A phenylalanine, the first of two side by side on a target helix, is the landmark of this site on a DUF547 domain-containing protein from Gammaproteobacteria. The starting binder was a three-helix miniprotein of 64 residues. All structures and binding outcomes here were predicted by computation, and none was measured.

Target sequence: MTNYFKKISIAPLFLLCITANVTAQNFSHDDFHKVISQHVTDGIVDYPAINNSIDYHNYITALKEKNKFHSSREELSYWINAYNALAIKGILDDRSPESFFGKVGYFYNAEYKVNGETINLYNLEHDIIIPLGEPRIHFALNCASASCPKLNSTTYQPDKLEQQLEHATISFINDKKLNQFDMKTKTARISKIFDWFEEDFAKYSGSVQNYLALYVTDKNISNALAANAFEIEYLEYDWSLNGIPPDTLHTEKN

Starting binder: DPVAEARRFLANRSKKYAGHPKIQEMVREARAALERYVRLGPPAYDELKRRFEALFDFLQSGRE

That phenylalanine is the target's Phe100. Along with Phe101, Val104 and Tyr108, it formed a hydrophobic surface for binder helices 1 and 3, with target Tyr122, Asp127 and Trp196 farther along the site. Each mutant was made from, and compared with, the best design up to that point, which I call the reference.

## Mutant 1: F56I

Binder Phe56, on helix 3, lay against target Lys103 and Tyr108. When F56I was introduced, predicted binding was essentially unchanged. Isoleucine kept the Lys103 contact but lost Tyr108, so the ring seemed dispensable in this background. The starting design remained the reference.

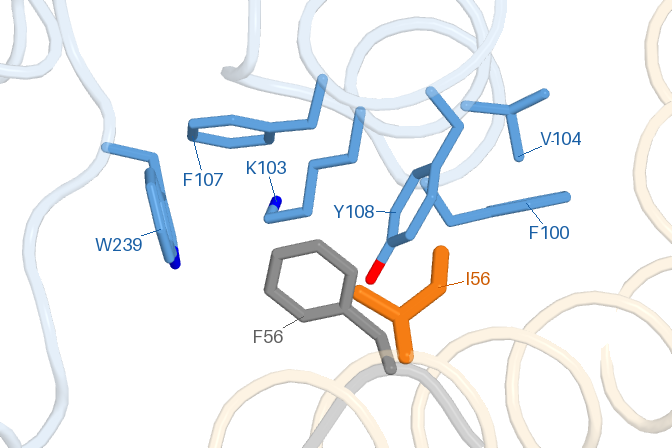
F56I with the old side chain in gray, the new one in orange and target residues, including Lys103 and Tyr108, in blue. Throughout, dashed lines are the polar contacts of just the one model drawn; some don't hold up in repeat predictions, and the text doesn't count them.

## Mutant 2: P2E

Binder Pro2, at the start of helix 1, touched target Phe101. Once P2E was made, the binder was predicted to grip the target more tightly. Glutamate touched the same ring, so the contacts did not explain the gain, though an acidic residue generally suits a helix N-terminus. P2E was carried forward.

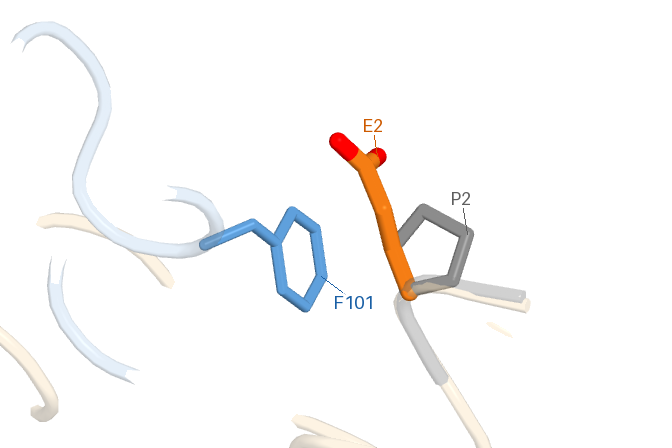
P2E beside target Phe101.

## Mutant 3: V38A

Binder Val38, on helix 2, had no lasting contact with the target. The V38A mutant was predicted to bind about as well as the reference. Alanine made no steady contact either, as fits a position outside the interface. Valine stayed.

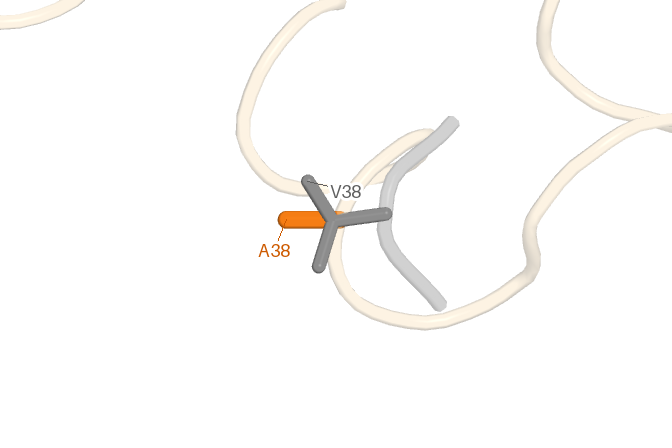
V38A, with no target residue near enough to draw.

## Mutant 4: L59A

Binder Leu59, late in helix 3, nestled against target Tyr108 and Tyr122 and shared a backbone hydrogen bond with Tyr122. Introducing L59A gave a large decline in predicted binding. The mutant could not be placed reliably on the target, probably because a methyl group cannot fill the space beside the two rings. Leucine was retained.

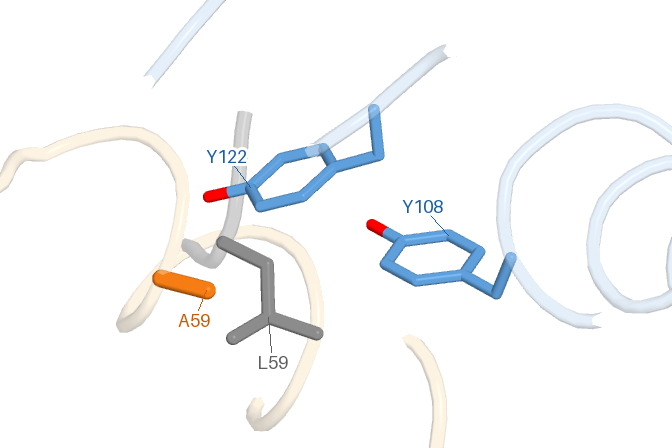
L59A with target Tyr108 and Tyr122.

## Mutant 5: R13M

Binder Arg13, on helix 1, only grazed target Tyr108. With R13M, the design came out ahead of the reference in predicted binding. Methionine made no steady target contact, leaving the reason uncertain, but removing a charge from the edge of a hydrophobic patch may have helped. This became the reference.

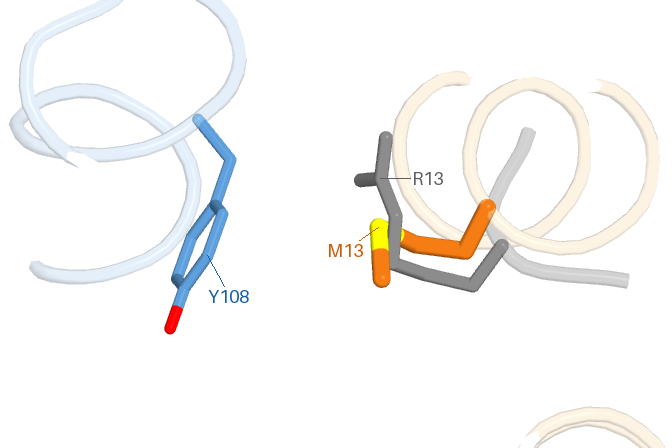
R13M near target Tyr108.

## Mutant 6: K22R and F56I

Binder Lys22, on helix 2, made no steady target contact, while Phe56 now touched target Phe100, Lys103, Val104 and Tyr108. When K22R and F56I were introduced together, predicted binding improved.

Arg22 stayed out of the interface, and Ile56 kept all of those partners except Val104. Elsewhere, binder Met13 settled against target Tyr108, and binder Tyr17 formed a hydrogen bond with target Tyr122. This mutant alone could not apportion the credit between the substitutions, and both were carried forward.

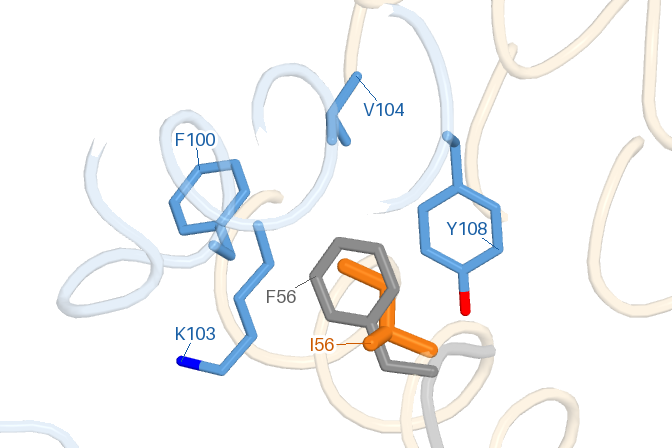
F56I among target Phe100, Lys103, Val104 and Tyr108.

## Mutant 7: I56F

Binder Ile56 rested against target Phe100, Lys103 and Tyr108. Once I56F was made, with Arg22 left in place, the modelled grip on the target loosened. Phenylalanine regained Val104, but binder Met13 lost Tyr108.

This isolated a benefit of Ile56 in the current background. The smaller side chain may leave room for Met13 to reach the tyrosine, which would also fit F56I being neutral while position 13 was arginine. Isoleucine stayed.

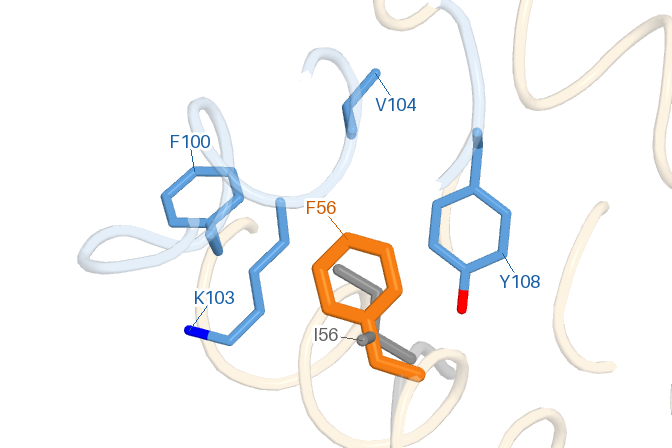
I56F with target Phe100, Lys103, Val104 and Tyr108.

## Mutant 8: K16Y

Binder Lys16, at the end of helix 1, formed a salt bridge with target Asp127. The K16Y mutant was predicted to bind far worse. Tyrosine still hydrogen-bonded to Asp127, but a neutral hydroxyl was apparently a poor replacement for a positive charge facing that carboxylate. The reference was unchanged.

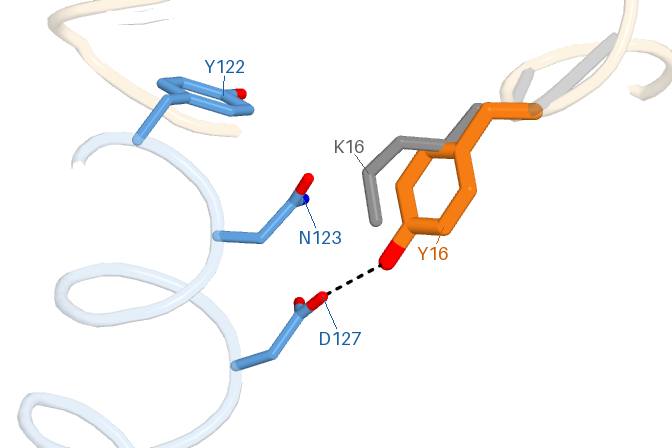
K16Y near target Tyr122, Asn123 and Asp127.

## Mutant 9: Y45L and L59A

On helix 3, binder Tyr45 leaned on target Phe100, and Leu59 sat against target Tyr108 and Tyr122. Introducing Y45L with L59A produced a steep drop in predicted binding.

The binder shifted, with Leu45 touching Phe101 instead and Ala59 making no steady contact. Among other changes, binder Met13 lost Tyr108, Tyr17 lost Tyr122 and Ile56 moved from Phe100 toward Tyr122. L59A had been very damaging alone and could account for the drop, so the effect of Y45L remained unknown. Neither was kept.

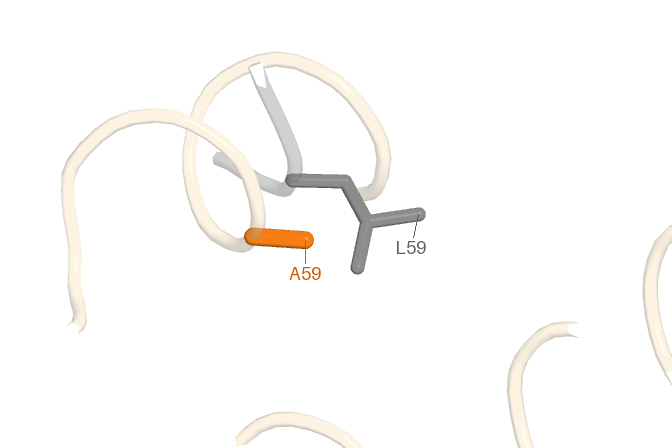
L59A with the earlier binder superimposed and no target residue near enough to draw.

## Mutant 10: L59K

Binder Leu59 again started out against target Tyr108 and Tyr122. With L59K, the design fell far behind the reference in the prediction. Lysine only brushed the two rings, and the binder moved. Helix 1 gained contacts with target Ser99, Gly105 and Asn109, but lost those with Tyr108, Tyr122 and Asp127. Length alone was evidently not enough, and a charged tip probably suits this aromatic spot poorly. Leucine stayed.

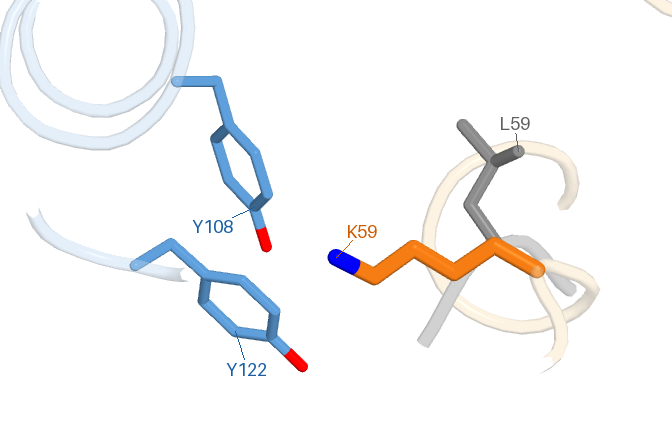
L59K with target Tyr108 and Tyr122, the earlier binder superimposed.

## Mutant 11: K16Q

Binder Lys16 paired with target Asp127 in the reference. When K16Q was introduced, predicted binding was greatly weakened. Glutamine made only glancing contact with Asn123 and Asp127, and binder Ile56 lost target Phe100. Both tyrosine and glutamine can donate hydrogen bonds, so the missing charge was the likeliest common cause of their losses. Lysine was retained.

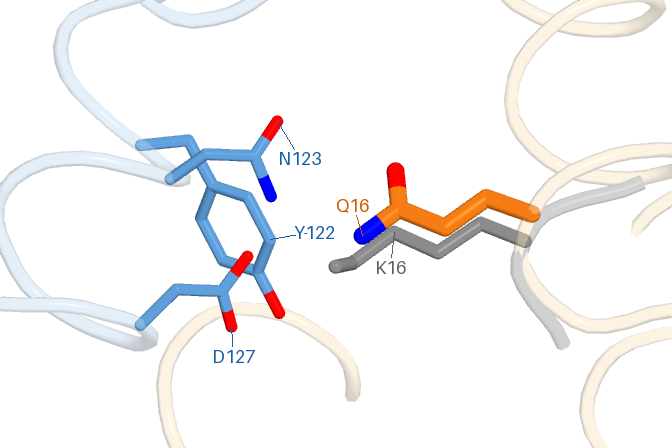
K16Q near target Tyr122, Asn123 and Asp127.

## Mutant 12: Q60M

Binder Gln60, near the end of helix 3, touched target Trp196 and had a backbone hydrogen bond with target His126. Once Q60M was made, the binder was expected to hold on about as tightly as before. Methionine lay against target Phe107, Trp196 and Trp239, but the His126 bond was gone. Added hydrophobic contact may have just offset the lost polar one. The reference kept glutamine.

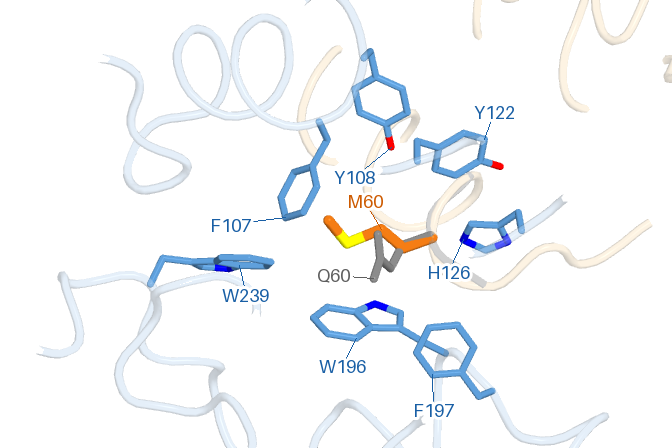
Q60M among target residues including Phe107, His126, Trp196 and Trp239.

## Mutant 13: S61Y

Binder Ser61, at the end of helix 3, sat against target Trp196. The S61Y mutant was predicted to bind worse. Tyrosine touched Trp196 and hydrogen-bonded to it, but binder Asp57 and Gln60 both lost their hold on that tryptophan, and Ile56 lost target Phe100. The bulky ring seemed to make its own contacts at its neighbors' expense. Serine stayed.

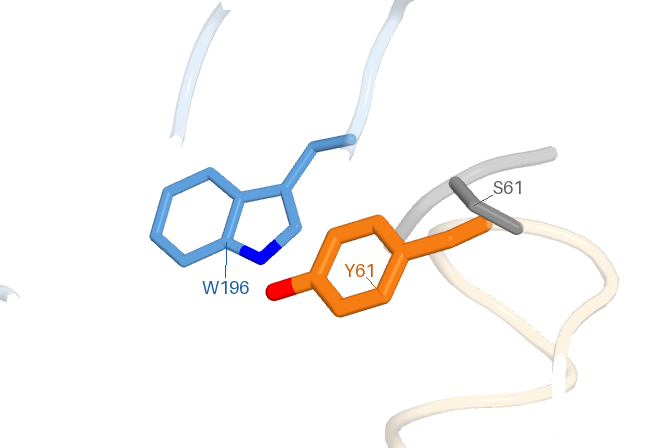
S61Y beside target Trp196.

## Mutant 14: L48W

Binder Leu48, on helix 3, fitted against both target Phe100 and Phe101. Introducing L48W brought a large decline in predicted binding. No dependable bound arrangement emerged, so there were no new contacts to inspect. Tryptophan was presumably too large for a space that leucine already filled, and it was not kept.

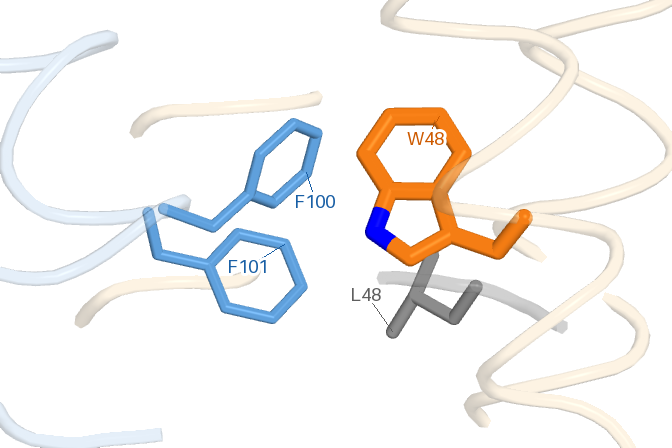
L48W with target Phe100 and Phe101.

## Mutant 15: F52I and L59M

Binder Phe52, in the middle of helix 3, covered target Phe100 and Val104, while Leu59 met target Tyr108 and Tyr122. With F52I and L59M together, the design came out behind the reference in predicted binding.

Ile52 traded Val104 for Phe101, and Met59 touched only Tyr122. The binder shifted, gaining hydrogen bonds to target Asn109 but losing the contacts of binder Met13 with Tyr108 and Tyr17 with Tyr122. Both substitutions were hydrophobic, which suggests that shape mattered too, although neither could be blamed individually. Both were dropped.

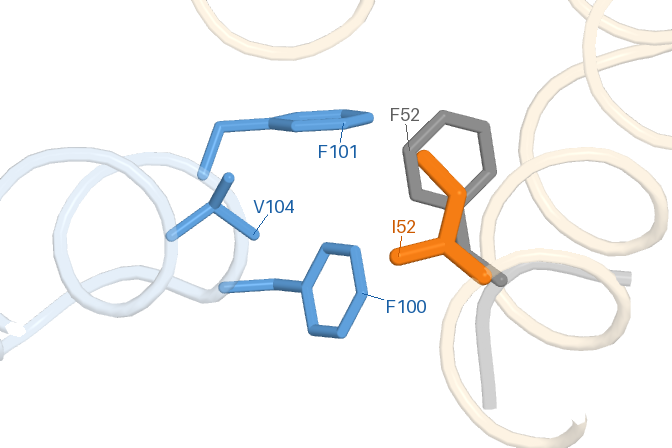
F52I with target Phe100, Phe101 and Val104, the earlier binder superimposed.

## Mutant 16: L48R and D57A

Binder Leu48 contacted target Phe100 and Phe101, and binder Asp57 hydrogen-bonded to target Trp196. When L48R and D57A were introduced, predicted binding was severely weakened, and the binder could not be positioned with any certainty. A long, charged arginine against the phenylalanines was a plausible cause, given the sensitivity of position 48 to tryptophan, but losing Asp57 may also have contributed. The reference stood.

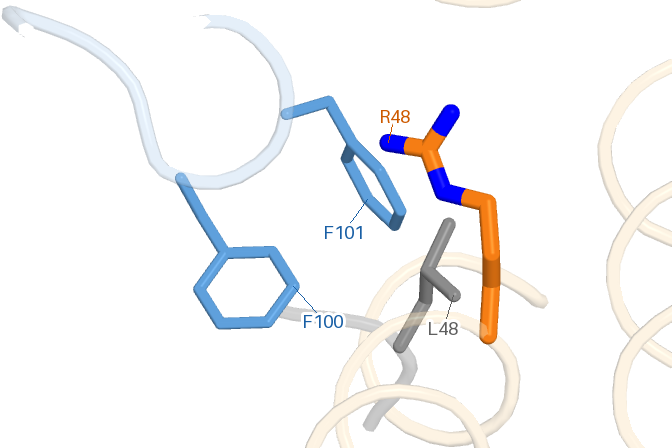
L48R with target Phe100 and Phe101.

## Mutant 17: K49E

Binder Lys49, on helix 3, lay alongside target Phe100. Once K49E was made, the binder was predicted to grip more tightly. Glutamate kept the Phe100 contact, while binder Gln60 gained target Phe197 and binder Arg8 lost target Asn109. These distant changes offered no clear explanation, though a negative charge may sit better on a helix that faces target Lys103. K49E was kept.

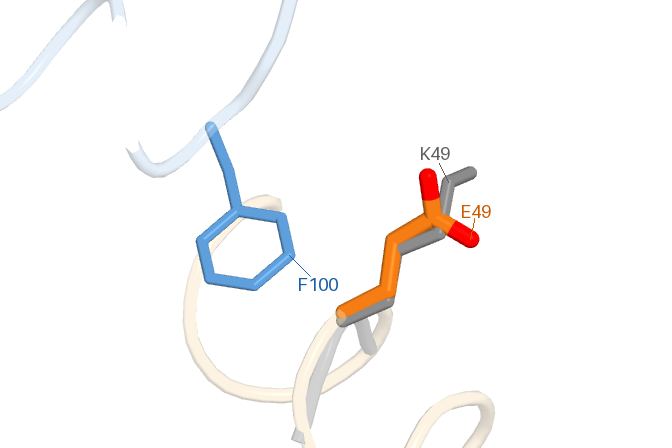
K49E beside target Phe100.

## What this target wants from a binder

The best design was mutant 17, carrying P2E, R13M, K22R, F56I and K49E. It was predicted to bind far better than the starting design, with a confidently modelled interface.

Final binder: DEVAEARRFLANMSKKYAGHPRIQEMVREARAALERYVRLGPPAYDELERRFEALIDFLQSGRE

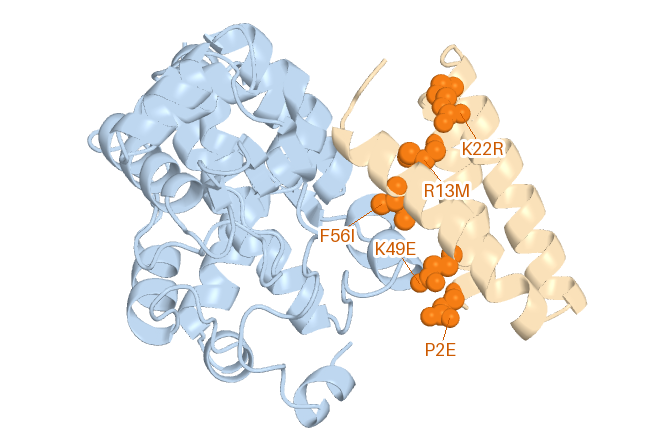
The final complex, with the target in pale blue, the binder in pale orange and the side chains that differ from the start as orange spheres.

The predictions favored a closely fitted hydrophobic face on helix 3: Leu48 against target Phe100 and Phe101, and Leu59 against target Tyr108 and Tyr122. Phe52 and Tyr45 also covered Phe100, though neither was tested alone. Ile56 was preferred to phenylalanine once Met13 and Arg22 were present, with Met13 joining binder Phe9 against Tyr108.

Around that core, the predictions favored a positive charge at binder position 16 for target Asp127, glutamates at positions 2 and 49, and small Ser61 beside target Trp196. Position 60 accepted glutamine or methionine. The final model also paired binder Glu5, Glu53, Asp57 and Arg63 with target Arg95, Lys103, Lys192 and Asp195/Glu198 respectively, although the individual value of those salt bridges was not established.

The changes to avoid, by these predictions, were shrinking or charging position 59, neutralizing position 16, and putting a large ring at position 48 or 61.